Student: The target is a GCN5-related N-acetyltransferase from Streptomyces.

Target sequence: MIGGMANSPISAPTPRAASVATERLLLRPVRQADVPAITRLWTDPQVRHHLGGPVAEQVVRIRQRRVVGAPGVHAVVRAADGVLLGIVTVEPEAREGETEVSYQFLPEHWGHGYAREAVAAVVEATLAGTPSVVALTQEANHRSRRLLEAVGMTHVSSFVEYDAHQVLYRRSR

Starting minibinder: YDFDEMFERALKRLQEEFPPFSLEEYAEFREDFRELFENFVKEMRSRGLDLDSEEGVEELIRRWVEYMKRYFKGKDNSKED

Backbone model:
């Protein structure tokens, strides 16, 4: 996960302090203290079940170096106690000129609606500055597909990529 | 095929197509990139890619660069809640 699009604007009227607050969550830039928990998103077999398994150690080291403060990468923190729950990433013009959103959450925090809450807020903020947003997930990942539908995204295409059936979702202003 | 030559070509292509890494970062992670490329070469050969032709070498490099872009953009397919 890398925010390597430094000269591409994320969105024009987004919140100025790179942070988004929701009822239960704070979405903020990644800090050094987050890196151990975020590393688990790349290495935990449960998280990686529909993602092709744990990321190679060399890629993990590179991601660890680059993730702190990476543009478009939001640490999702529970406001009540400061616990890191996951990440939501926004990549401008990442797929045929459209802004793409992705997310990953730690297994101990699944089942509480945190991902839906975080992704909904990011999608709303993104659409304030761009005409559409997309997300890609595996066809077999039914929980992710239902989340994307719940935040107002619609299945618009399907294809095979890297040995898996993928479905693309979009939401337009 | 010449592994070292292929790797130098592949790394240069990655630098050109994925500029958000600084030149310093490419130098810092050179051995990590080399190990990743070596494993990718082994996998593509096991799938039948012909590395004794220039066409096959260019296809390998193209596939590897796209694979690396996905990893560094976080495009591993979104994980569900």

Tutor: Every structure and every verdict on binding here comes from computation, not from experiment.

Student: What do the binder substitutions E25K and D81T do?

Tutor: The design ranks lower than the start, which remains the parent. One substitution reverses a charge in helix 2, and the other removes an acidic side chain from the tail's end. Neither design is placed reliably on the target, so contacts cannot explain the drop.

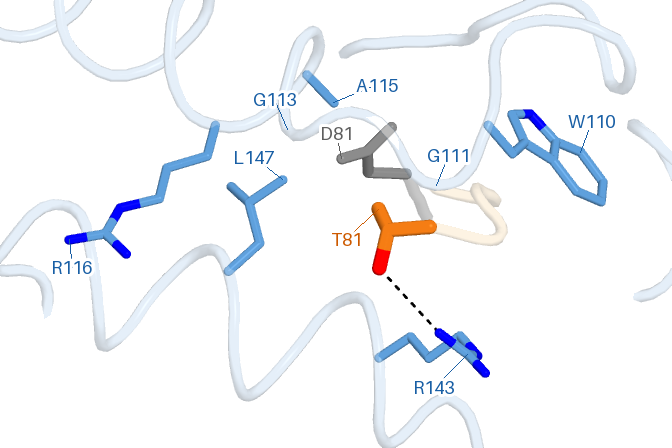
D81T near target R116 and R143, with the old side chain gray, the new one orange and target residues blue. In every panel, a dashed line is a polar contact in that particular model; some don't hold up in repeat predictions, and the text doesn't count them.

Student: What about P20G with D81L?

Tutor: It ranks about the same, and the parent stays. Glycine should loosen the binder's loop and leucine makes the tip greasier, but the binding arrangement is still uncertain.

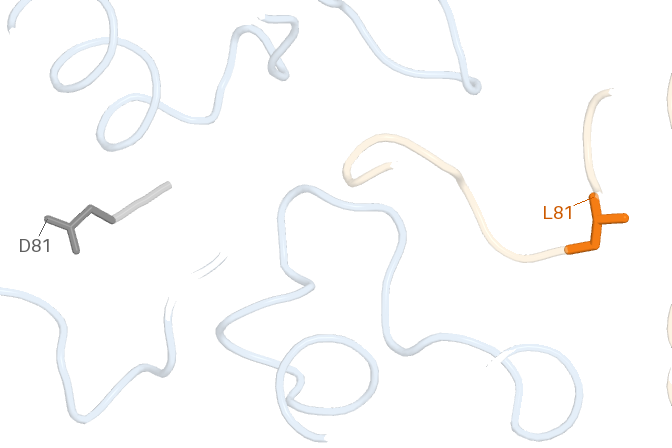
D81L, with the old binder laid onto the new pose and no target residue near enough to draw.

Student: And Y71Q with D81F?

Tutor: Predicted affinity rises sharply, and this becomes the parent. The binder now has a defined pose, in which Q71 in helix 3 rests against the target's V59 and hydrogen-bonds through its backbone to the target's R63. Binder F81 finds no lasting contact. Glutamine may fit where the bulkier tyrosine does not, though the paired change prevents crediting it alone.

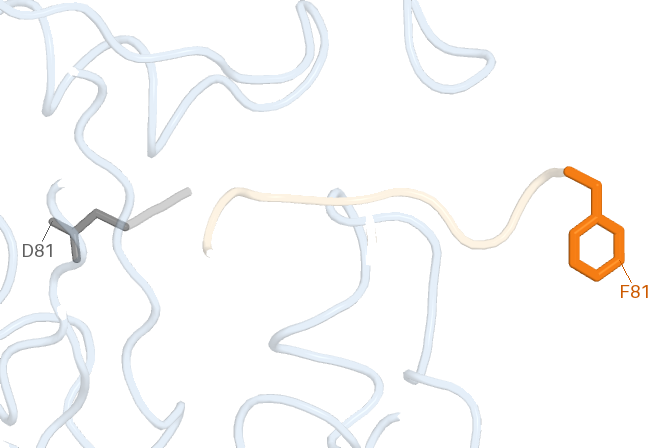
D81F, with the old binder overlaid on the new pose and no target residue within drawing range.

Student: How does R70Y with Q71R fare?

Tutor: It ranks far worse than the parent. Binder position 70 touches the target's Y162 with either side chain. R71 keeps the backbone hydrogen bond but gives up the target's V59 and brings positive charge near its R48 and R63, so repulsion is a plausible cause. The pose also shifts, separating binder F29 from target R66 and breaking the backbone bond from binder G74 to target S102.

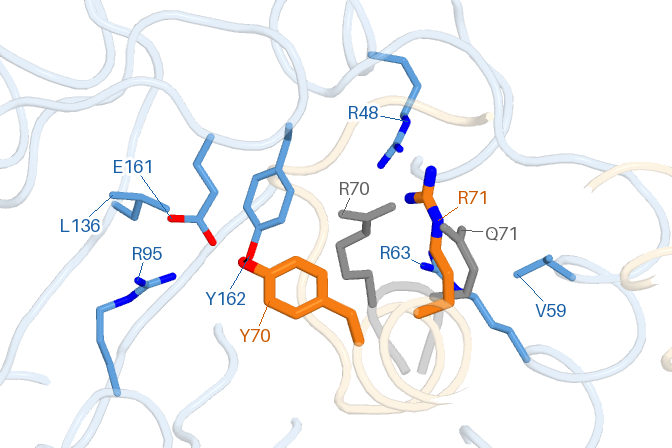
Q71R and R70Y among target R48, V59, R63 and Y162.

Student: What happens with P20N and E25N?

Tutor: Predicted affinity falls steeply. Binder P20 only grazes target R66, whereas N20 touches target A94 and bonds to its backbone. But N25 cannot keep E25's salt bridge to R66. Binder F21 also leaves R66, and binder E28 loses its bridge to target R65, which pairs with binder D32 instead. The new contacts apparently fail to repay the losses around these arginines.

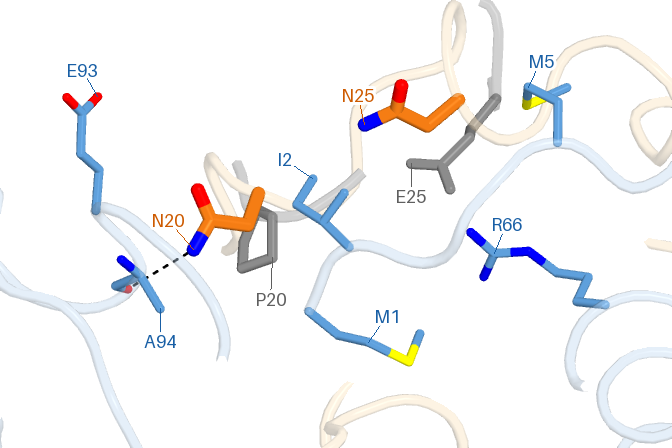
P20N and E25N near target M5, R66 and A94, with the old binder laid onto the new pose.

Student: And K75D with S78G, in the tail?

Tutor: The ranking hardly moves, so the parent stays. Binder K75 lies against target Y162, near the positive R95. D75 hydrogen-bonds to Y162 but sits near the target's negative E161, perhaps trading one repulsion for another as the pose shifts. Binder position 78 makes only glancing contact either way.

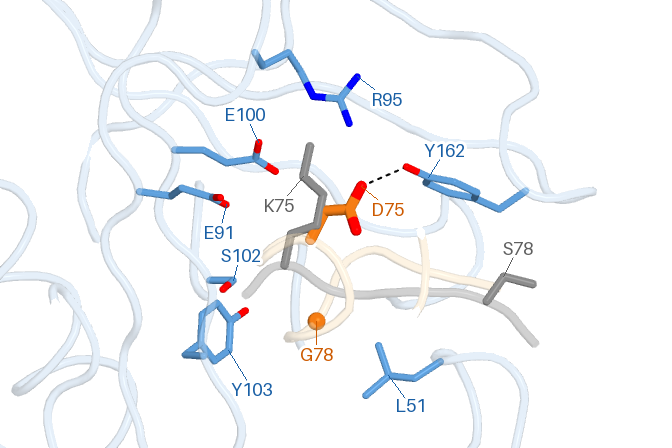
K75D and S78G with target L51, R95, Y103 and Y162.

Student: What if those positions get larger, with K75W and S78M?

Tutor: Again the design ranks level with the parent. In a shifted pose, W75 nestles among target residues including W42, R63 and V67, while M78 only skims the surface. Binder G74 loses its bond to target S102, and binder D76 leaves target L51, so gains and losses may cancel.

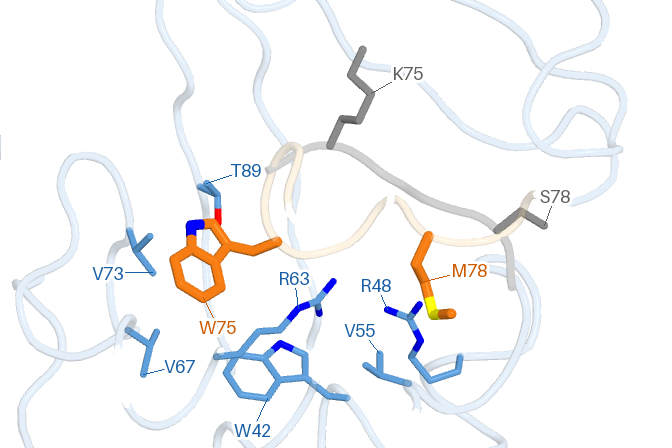
K75W and S78M near target W42, R48, R63 and V67, with the old binder overlaid on the new pose.

Student: How about E25K with D32N?

Tutor: That is predicted to bind far worse. K25 faces the target's R66 with a like charge where E25 has a salt bridge. N32 still touches target I62 but loses D32's bridge to target R61 and its contact with Q58. Binder F21, E35 and L36 lose contacts too. Helix 2 seems to need acids opposite these arginines, though the two costs cannot be separated.

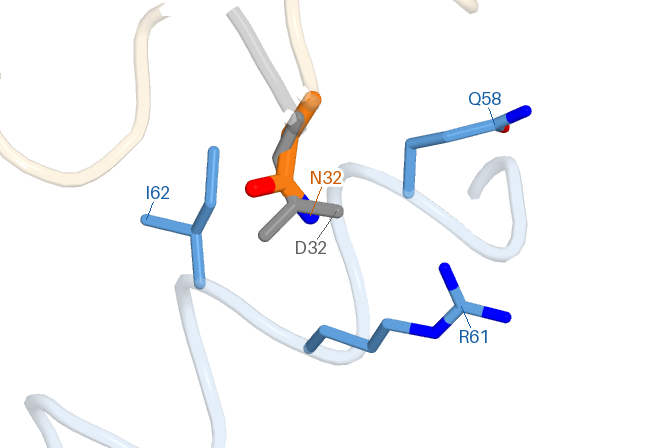
D32N beside target Q58, R61 and I62.

Student: What do R70I and F72I do?

Tutor: The design ranks higher and becomes the parent. I70 keeps the contact with target Y162. Binder F72 lies against target V59, I62 and R63, while the smaller I72 meets I62 and R66. Binder K73 gains a salt bridge to target E91, although binder E35 loses one to target R61. A compact hydrophobic side chain may seat helix 3 better, but neither substitution appears alone.

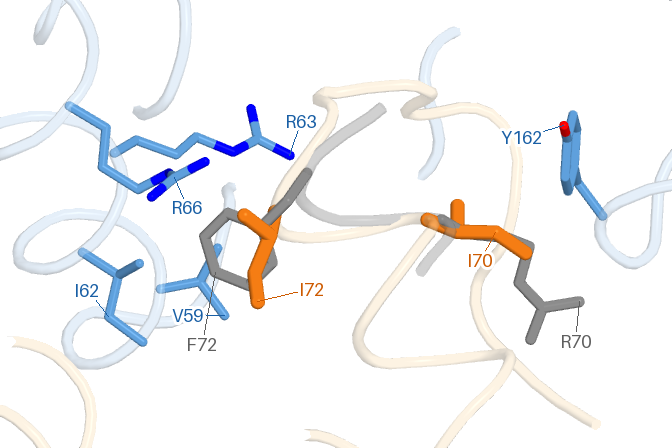
F72I and R70I with target V59, I62, R63, R66 and Y162.

Student: And K75Y with S78L?

Tutor: Predicted affinity is essentially unchanged, and neither is kept. In this parent, K75 forms salt bridges with the target's E91 and E100. Y75 replaces them with packing against target E91 and A94, possibly an even trade. Binder position 78 goes from no steady contact to faint ones.

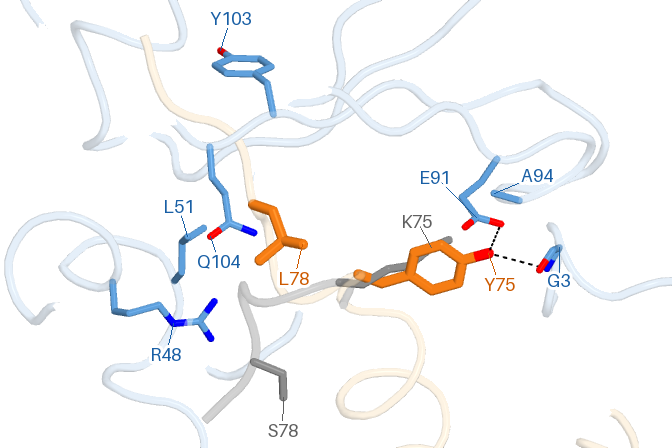
S78L and K75Y near target L51, E91, A94 and Y103, with the old binder laid onto the new pose.

Student: What about F21M with I70R, which restores that arginine?

Tutor: It ranks better and is the new parent. Binder F21 touches target I62 and R66, whereas M21 lies against R66 alone. Binder position 70 stays on target Y162. Flexible methionine may follow the arginine's long side chain more comfortably than a ring does, but the contacts do not clearly explain the gain.

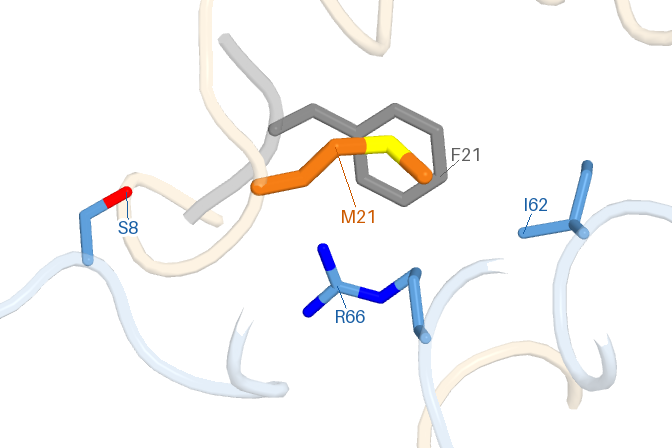
F21M beside target S8, I62 and R66.

Student: How does M21L with D32A compare?

Tutor: It ranks lower. L21 still meets target R66, and A32 still meets target Q58, but alanine cannot form the salt bridge to target R61. Binder E35 also stops packing against Q58. The missing bridge is a likely cost, consistent with the design carrying D32N, although leucine may contribute.

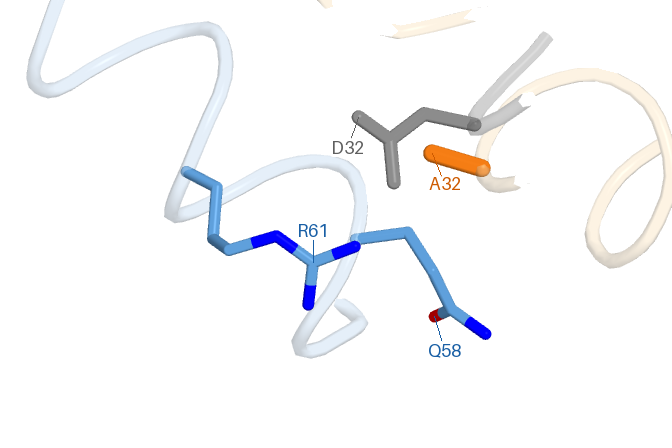
D32A beside target Q58 and R61.

Student: And K79L with E80R?

Tutor: It is predicted to bind about as well as the parent, which stays. Old and new side chains alike only brush the target's loops around L51 and Y162, which may be why their charges matter little.

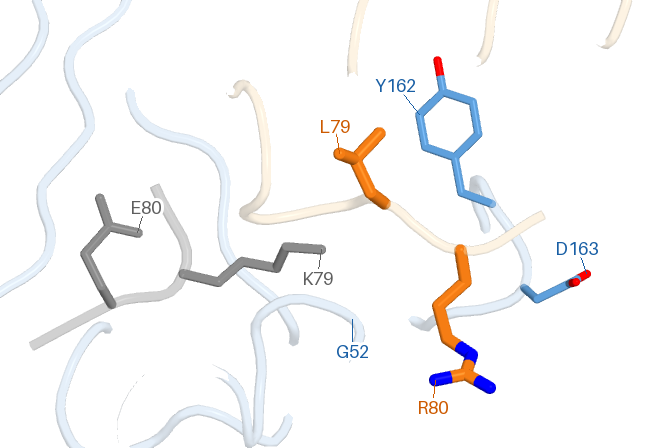
K79L and E80R near target G52, Y162 and D163, with the old binder overlaid on the new pose.

Student: What comes of Q71M and N77H?

Tutor: The rank holds steady, and neither carries forward. Like glutamine, M71 touches target V59 and bonds through its backbone to target R63, suggesting that the side-chain amide is dispensable. H77 keeps N77's contact with target L136, reaches Y162, and adds hydrogen bonds to the target's L136, Q138 and Q166, without evident benefit.

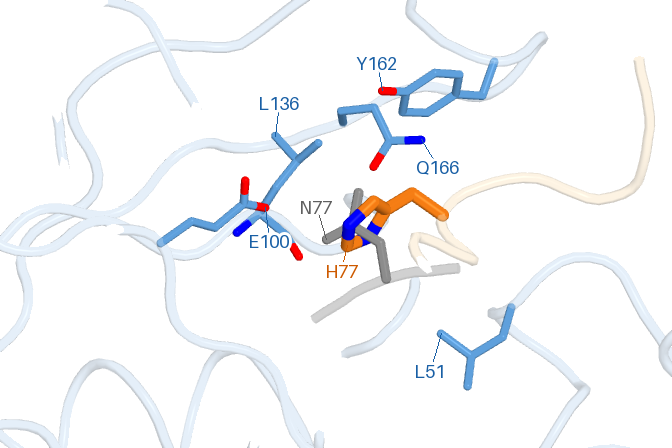
N77H among target L51, E100, L136, Y162 and Q166.

Student: What if N77H comes with P20G instead?

Tutor: That also ranks alongside the parent. Binder position 20 scarcely reaches target R66 as either proline or glycine. H77 again adds contacts with target Y162 and Q166, so a richer set of contacts need not raise predicted affinity.

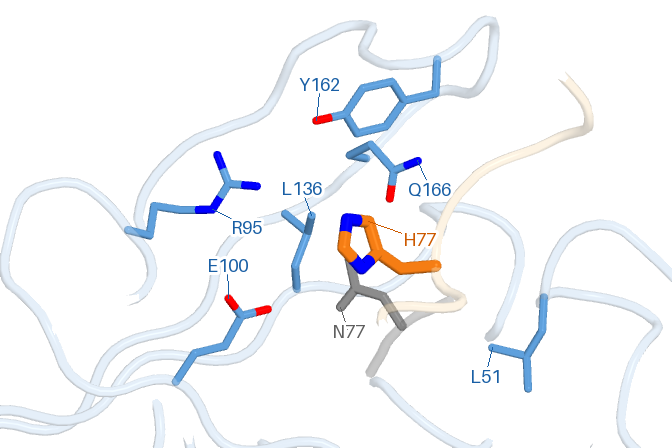
N77H with target R95, L136, Y162 and Q166.

Student: And M21W with K73H?

Tutor: Predicted affinity falls. W21 touches target I62 as well as R66, much as phenylalanine does, while H73 loses K73's salt bridge to target E91 and the pose shifts. The bulky ring, the lost charge pair or both could be responsible.

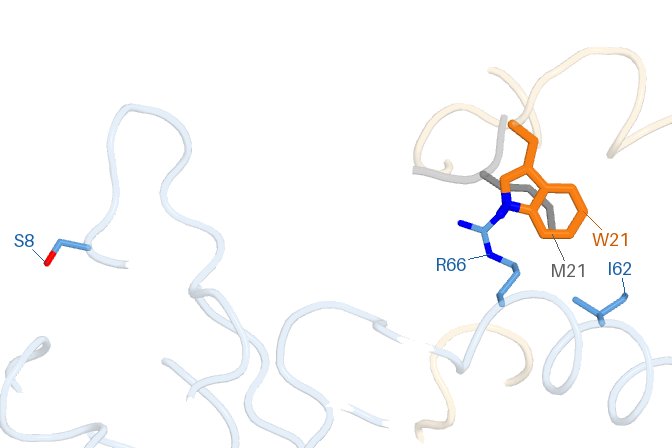
M21W beside target S8, I62 and R66.

Student: Which design ranks highest overall?

Tutor: The one carrying F21M, Y71Q, F72I and D81F, which is predicted to bind far better than the start, with a confidently modelled interface.

Its sequence: YDFDEMFERALKRLQEEFPPMSLEEYAEFREDFRELFENFVKEMRSRGLDLDSEEGVEELIRRWVEYMKRQIKGKDNSKEF

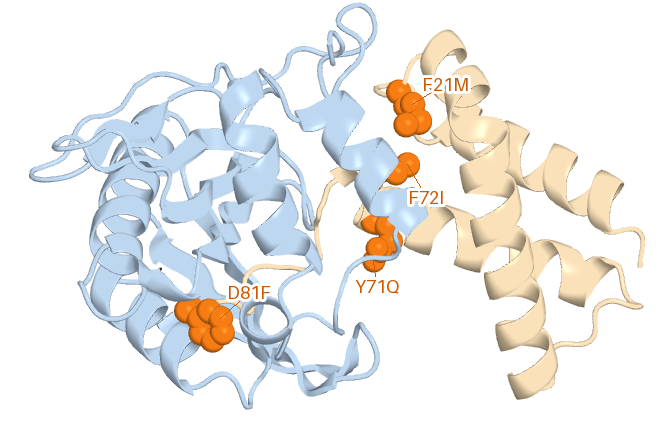
The whole final complex, with the target pale blue, the binder pale orange and side chains that differ from the start as orange spheres.

Student: So what does this target want from a binder?

Tutor: The predictions favor acids facing its arginines. Binder E25, E28 and D32 pair with target R66, R65 and R61 respectively, and binder D76 pairs with target R48 and R63. Alongside them, the binder's hydrophobic F29, F33, L36 and I72 cover the patch around target V59 and I62. Positive charge suits places where the target is acidic, as with binder K73 opposite E91 and binder R47 opposite D163.

They also favor methionine at binder position 21 and a neutral, flexible glutamine or methionine at 71, though these preferences are inferred from paired substitutions. Binder positions 75 and 77 through 80 tolerate varied side chains. The changes to avoid are neutralizing or reversing the acids at 25 and 32, placing arginine or tyrosine at 71, and combining a large ring at 21 with the loss of lysine at 73.